# Designing a minibinder against an ImmA/IrrE family metallo-endopeptidase

The target is an ImmA/IrrE family metallo-endopeptidase from an unclassified Cytobacillus.

Target sequence: MSPYEILLSEYEQSIHIKETNLDYDLKGLYHDGKILIDKSITEVNKYCILAEEIGHHFKTVGVIVKQNTLNDIKQENRGREWGYNKIFSLEQLIEAKEAGCLTKYEVIDFLNITEEFYEETIQFYFNKYGKYVHTDNHTIYFEPLNIVRNRDING

Starting binder: NLTEAEKADIREVLSILKGGLAVRQSKLKAAKKLLNEFETSPEREKYKDDIKLVAKAIEERETKIVKIKLNIAMLEEMLAN

Folding the sequences together gives this model.
Amino acid sequence: MSPYEILLSEYEQSIHIKETNLDYDLKGLYHDGKILIDKSITEVNKYCILAEEIGHHFKTVGVIVKQNTLNDIKQENRGREWGYNKIFSLEQLIEAKEAGCLTKYEVIDFLNITEEFYEETIQFYFNKYGKYVHTDNHTIYFEPLNIVRNRDING
Amino acid sequence: NLTEAEKADIREVLSILKGGLAVRQSKLKAAKKLLNEFETSPEREKYKDDIKLVAKAIEERETKIVKIKLNIAMLEEMLAN
């Protein structure tokens, strides 16, 4: 099963997910517990779009909040962040490094994501953590992406 | 020539698109109002980062709304013929 098919099978019982012919570069849409995905786009693209739209679902359903315009915008961003953390987590970056991925394109291929999704997510992590983040065993630098073992830094 | 099943499928997709359009149009209007309030505030510099956030959201919503409207028009034409 592809990463897209695995993600789809995980959520299709709780979210109404429908592949349909869309055009005019409308690749996906979330509304009221329903997700549309353009069936004509690549499966890699579908995977990234589905992760984003599931994120919008959870960030809409799980919040009982007084709505205002700024909070709505921030909530939409949190929905995108859910997707980043689901299919492009810091842990998955470390897995890619430990598998021998050295270049941006090797990471993209390893994680089965688009270049656009990669760039959005790296920017998100840079904004969140700054130039780098320390984990238990690795340090991850975001511009440019570089993942090093902490033992290799500290000797 | 569309089958009745195909027409029902298109109507379901149209319902979702129209609901999504209405919500996004309402949020776009509110975002434009908020941007104007920030940009005309005596404390505009205090809201510098919020202005950037709201302006980006407006652009994204405008783009998505155009795409949704075009898809609605396409599907309505398919049902009419």

All structures and binding effects described here are computed, not observed in experiments.

Trial 1. The starting binder is the first template, and the edits are A30D + E77N. A30, on the binder's first helix, rests against target T69, while E77, on the second, has no lasting target contact. Computed binding stays about level. D30 keeps the T69 contact and N77 finds no partner, so the interface seems little altered.

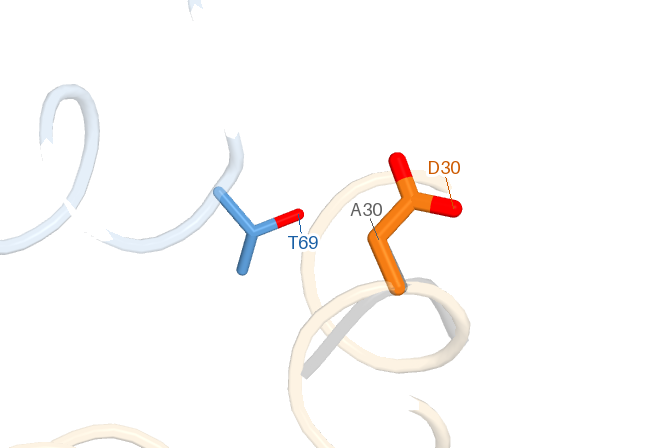
A30D beside target T69, with the old side chain in gray, the new one in orange and the target in blue. Dashes in these pictures mark polar contacts in a single prediction; the discussion ignores those that don't recur across predictions.

Trial 2. In E12R + D50E + L70I, E12 starts with a hydrogen bond to target H16 and a salt bridge to target K18. D50 grazes target L70, and the binder's own L70 lies against target Y24. Computed binding hardly moves. R12 loses both bonds, E50 reaches target L70, and I70 retains the Y24 contact. Either the bonds at position 12 are worth little or the other edits compensate.

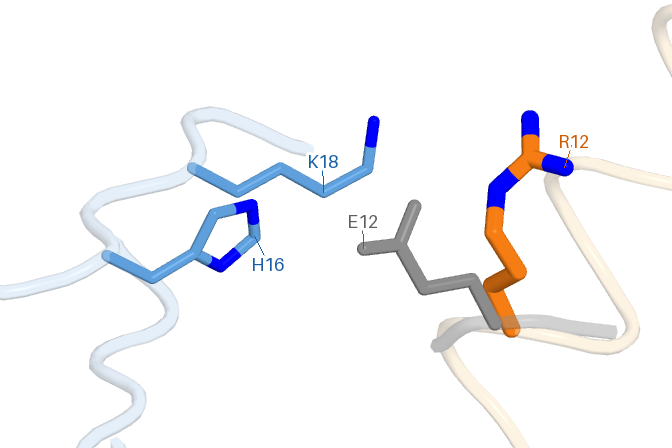
E12R with target H16 and K18.

Trial 3. The edits are A30M + M74E. A30 touches target T69, and M74 lies against D23 and Y24 in a target loop. Computed binding is essentially unchanged. Both new residues keep those contacts, although E74 brings a negative charge close to that of D23. Water may screen the repulsion.

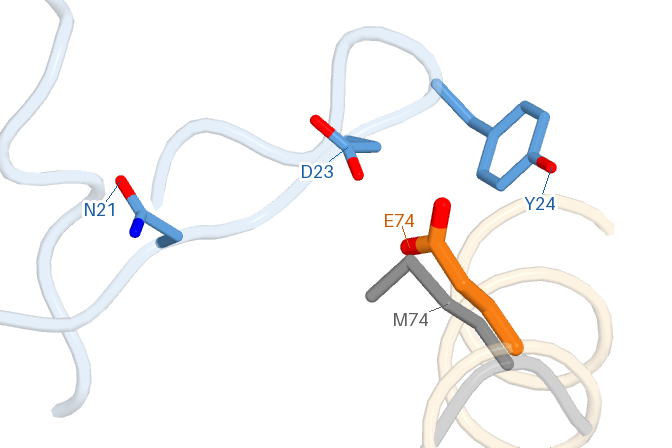
M74E with target N21, D23 and Y24.

Trial 4. G20P + L34V alters the first helix, where G20 brushes target H31 and L34 contacts target T69 and L70. Computed binding goes down. The complex cannot be modelled with confidence, so the new contacts are unknown. Proline disrupts helical hydrogen bonding and valine is a poorer helix former than leucine, so either could be responsible.

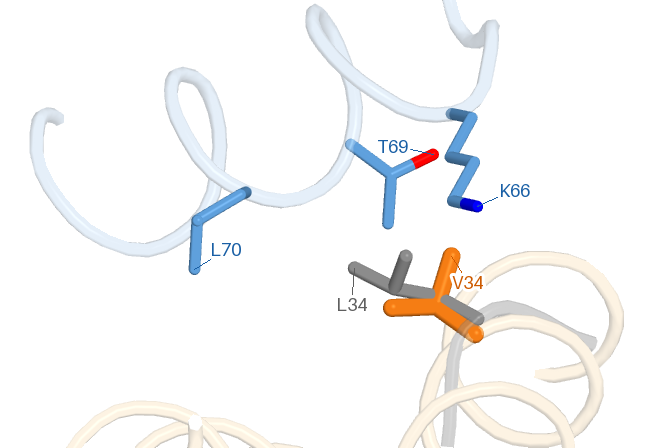
L34V with target K66, T69 and L70.

Trial 5. The edits are G20A + M74R + N81Q. G20 only skims target H31, M74 meets target D23 and Y24, and the terminal N81 has no steady partner. Computed binding goes up, and this design becomes the template. A20 packs against target L29 and H31, and alanine generally steadies a helix relative to glycine. R74 adds a salt bridge to target D23 and a hydrogen bond to the backbone of target N21. Q81 remains free, so the gain probably comes from A20, R74 or both.

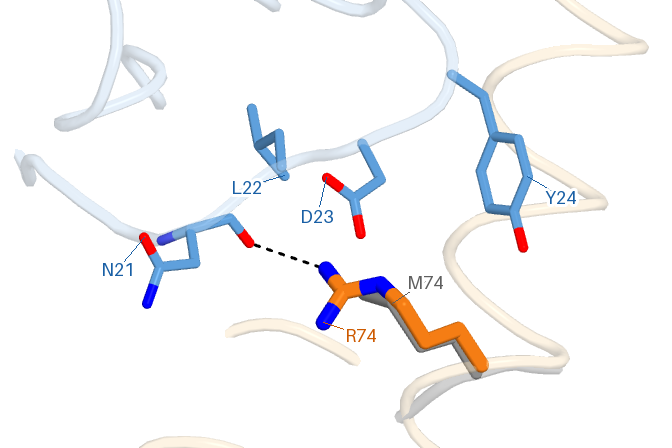
M74R with target N21, L22, D23 and Y24.

Trial 6. E12S + E60Y + K64L replaces three charged residues. E12 bonds to target H16 and K18, E60 pairs with target R80, and K64 touches target L26 and hydrogen-bonds to the backbone of target G28. There is no real change in computed binding. S12 and Y60 make little or no contact, and L64 settles against target L29. New salt bridges from binder K27 and R61 to target D72 may offset the losses.

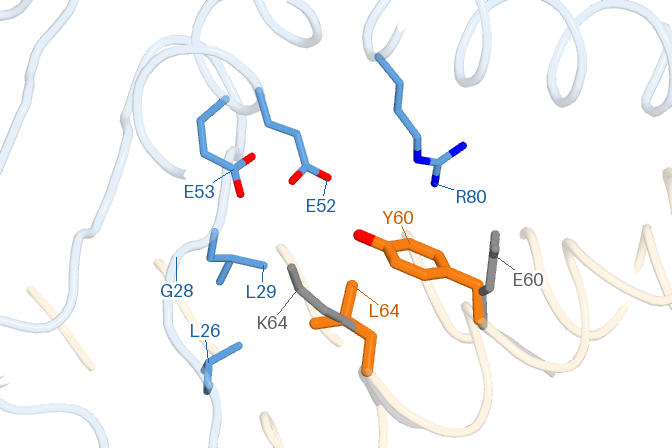
K64L and E60Y with target L26, G28, L29, E52, E53 and R80.

Trial 7. The edits are G19R + R61Y. G19 lies at the fringe of target H31, and R61 forms a salt bridge with target E76. Computed binding goes down. R19 reaches H31 but carries positive charge toward target K34, while Y61 packs against E76 and hydrogen-bonds to it. Repulsion from K34 is a plausible cause, though the tyrosine may also contribute.

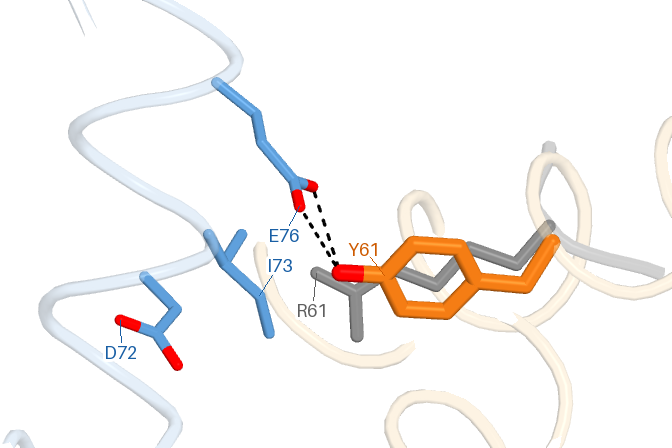
R61Y with target D72, I73 and E76.

Trial 8. In I16L + R61E + R74Y, I16 starts against target K34 and L36, and R61 pairs with target E76. R74 bonds to target N21 and D23. Computed binding holds roughly steady. L16 adds a contact with target H31, E61 faces the like charge of E76, and Y74 merely rests on D23. Unless the extra packing compensates, neither arginine's salt bridge seems essential in this template.

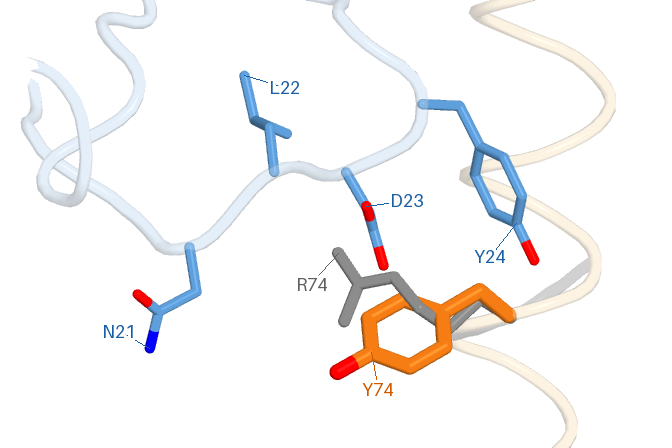
R74Y with target N21, L22, D23 and Y24.

Trial 9. The edits are G19D + K64F. G19 is marginally in contact with target H31, and K64 engages target L26 and the backbone of target G28. Computed binding is much as before. D19 stays peripheral, while F64 gives up the hydrogen bond and lies against target L26 and L29. As in trial 6, hydrophobic packing appears to be an acceptable substitute at position 64.

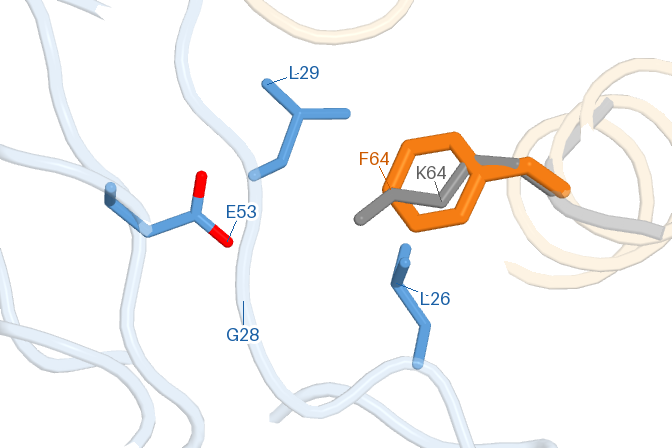
K64F with target L26, G28, L29 and E53.

Trial 10. In L34E + R61L, L34 starts against T69 and L70, at the beginning of a target helix, and R61 pairs with target E76. Computed binding goes up sharply, and this design becomes the template. E34 touches target N68 and hydrogen-bonds to both the side chain and backbone of T69. L61 has no lasting contact. Nearby packing shifts, with binder A31 meeting target T69 and binder D50 and L53 meeting target L70. The first turn of a helix has unpaired backbone NH groups that suit a carboxylate, so E34 is the likelier source of the gain, although it is not tested alone.

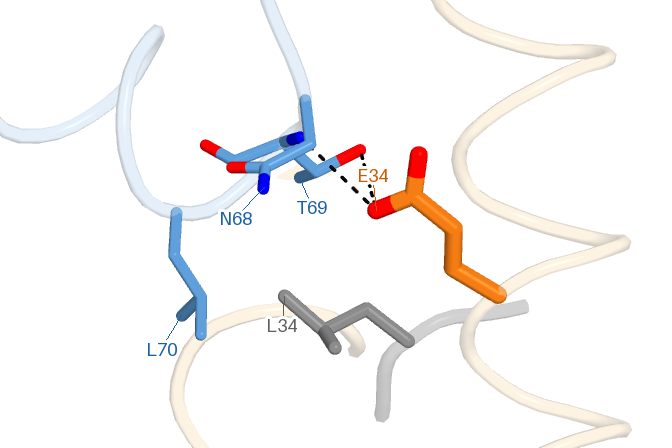
L34E with target N68, T69 and L70.

Trial 11. The edits are R24V + N71H. R24 now only grazes target L29 and Y30, while N71 contacts target L22 and D23 and hydrogen-bonds to the D23 backbone. Computed binding goes down steeply. V24 has no steady partner, and H71 bonds to the backbone of target N21 instead. Farther away, E34 loses its bond to the side chain of target T69. The ring may fit the loop poorly and shift the binder, but the loss of R24 could also matter.

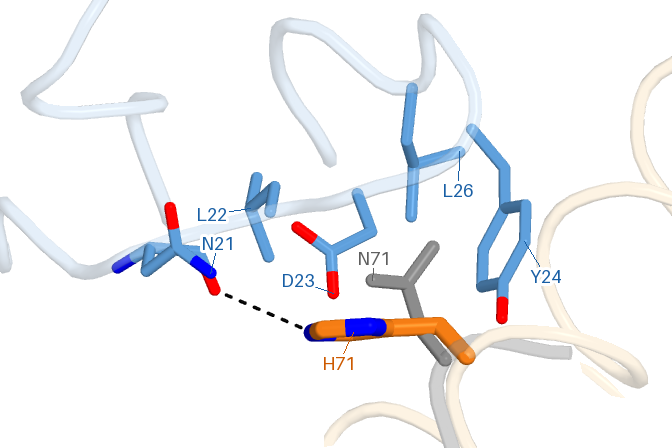
N71H with target N21, L22, D23, Y24 and L26.

Trial 12. E34L + R74M restores two starting residues. In the template, E34 hydrogen-bonds to target T69 and R74 bonds to target N21 and D23. Computed binding goes down by a large margin. L34 lies against target T69 and L70, and M74 against target D23 and Y24, with none of those bonds. L61 is still present, so it is evidently not enough to sustain the earlier gain.

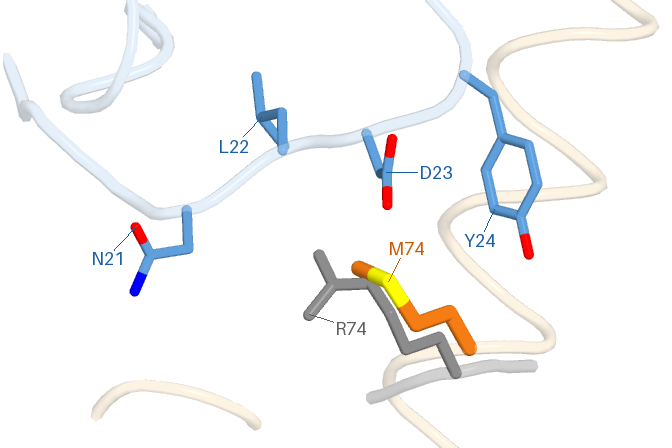
R74M with target N21, L22, D23 and Y24.

Trial 13. E34M + R74Q replaces the same glutamate at target T69 and arginine at target N21 and D23. The result is a large drop in computed binding. Q74 hydrogen-bonds to target D23 and Y24, but M34 offers only packing against target T69 and L70. Since trial 8 tolerates losing R74 in an earlier template, suspicion falls mainly on the loss of E34.

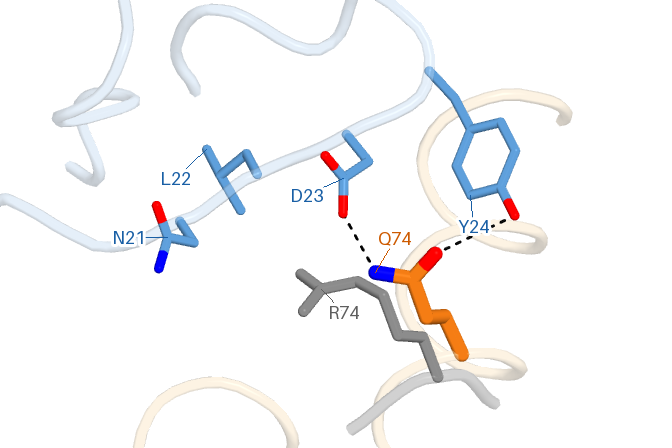
R74Q with target N21, L22, D23 and Y24.

Trial 14. The edits are A30V + A31D + K67R. A30 grazes target T69 and A31 sits against it. K67 touches target D25 and L26, with both a salt bridge and a backbone hydrogen bond to D25. Computed binding goes down. V30 remains marginal, D31 hydrogen-bonds to T69, and R67 keeps the salt bridge but loses the backbone bond. That loss, or an extra negative charge near binder E34, may be the cost.

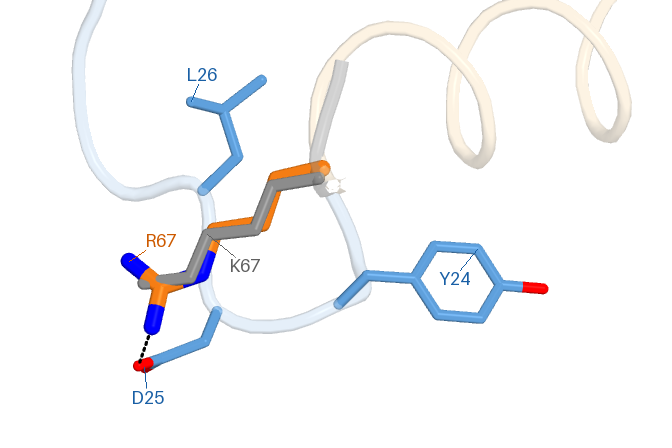
K67R with target Y24, D25 and L26.

Trial 15. A20L + A57F + N71Q enlarges three side chains. A20 contacts target L29 and H31, A57 contacts target I73, and N71 holds the backbone of target D23. Computed binding stays about the same. L20 keeps its partners, and F57 extends to target T69 and D72. Q71 preserves the backbone bond and adds another bond to D23, but binder K67 loses its bond to the backbone of target D25. There seems to be room here, with gains and losses balancing.

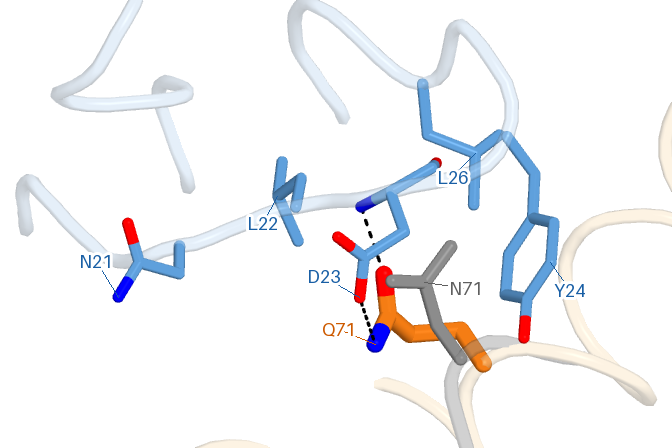
N71Q with target N21, L22, D23, Y24 and L26.

Trial 16. The edits are I16F + A31E + N71Q. I16 lies against target K34 and L36, A31 against target T69, and N71 against target L22 and D23. Computed binding goes down. F16 spreads onto target L29, Y30 and H31, while binder E12 and V13 lose packing against target K18. E31 contacts target I73 instead of T69. Q71 behaves as in trial 15, which points to a bulky F16 displacing the helix, or to a second unhelpful acid at position 31.

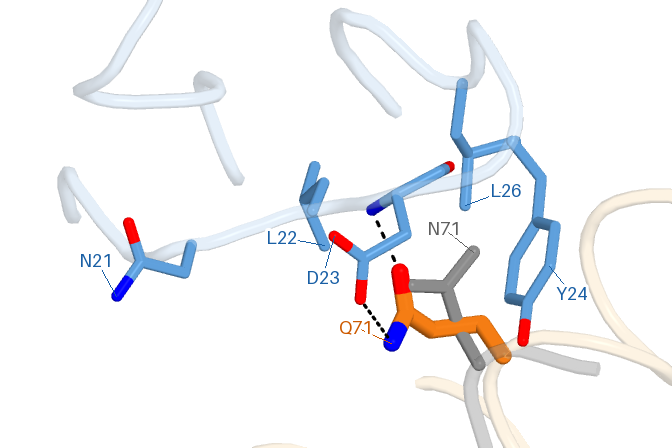
N71Q with target N21, L22, D23, Y24 and L26.

Trial 17. In A20V + A30L + E34A, A20 starts against target L29 and H31, A30 skims target T69, and E34 hydrogen-bonds to T69. Computed binding goes down heavily, and no reliable model of the complex emerges. Alanine cannot make the glutamate's side-chain bonds, which fits trials 12 and 13, though V20 and L30 may share the blame.

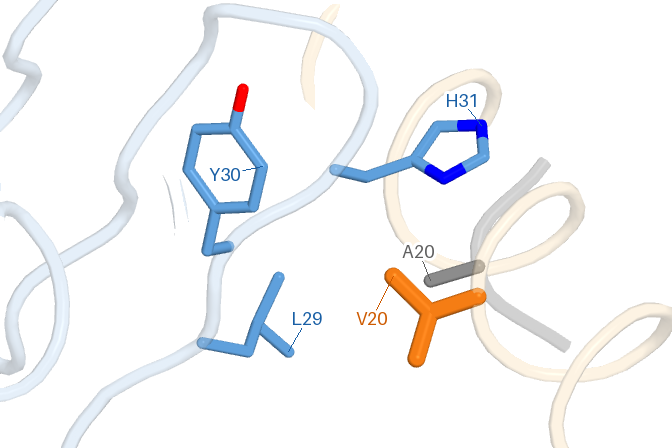
A20V with target L29, Y30 and H31.

The best design is the template from trial 10, carrying G20A + L34E + R61L + M74R + N81Q. Its interface is modelled with confidence, and its computed binding is far above that of the starting binder.

Final binder: NLTEAEKADIREVLSILKGALAVRQSKLKAAKKELNEFETSPEREKYKDDIKLVAKAIEELETKIVKIKLNIARLEEMLAQ

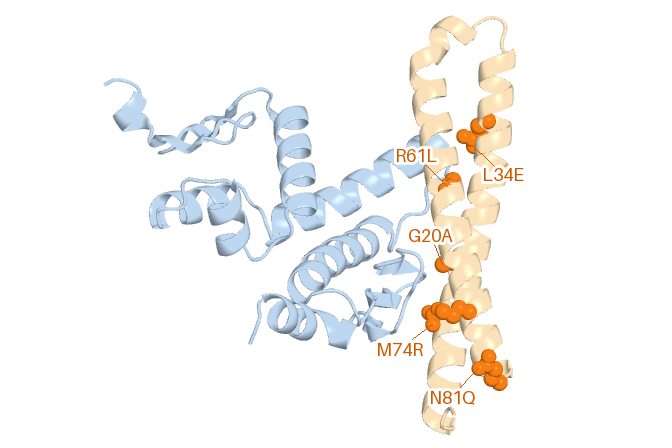
The whole final complex, with the target in pale blue, the binder in pale orange and side chains that differ from the start as orange spheres.

The predictions favor a binder that combines polar anchors with modest hydrophobic packing, although every trial changes several residues, so single-position preferences remain inferences. The strongest case is for glutamate at binder position 34, hydrogen-bonding to target T69. Around it, binder A31, D50, L53, V54 and A57 cover target T69, L70 and I73.

Along the target loop from N21 to L26, the predictions favor side chains that can bond to the backbone: lysine at binder position 67, asparagine or glutamine at 71 and, less strictly, arginine at 74. On the target's strands, they favor aliphatic residues at binder positions 13, 16 and 17 against target L36, and alanine or leucine at 20 against target L29 and H31. The salt bridges from binder positions 12, 60 and 61 appear dispensable, and 64 accepts hydrophobic residues.

The main thing to avoid is a nonpolar residue at binder position 34. Lower computed binding also accompanies acids at 31, phenylalanine at 16, arginine at 19 or 67, proline or valine at 20, and histidine at 71 paired with valine at 24.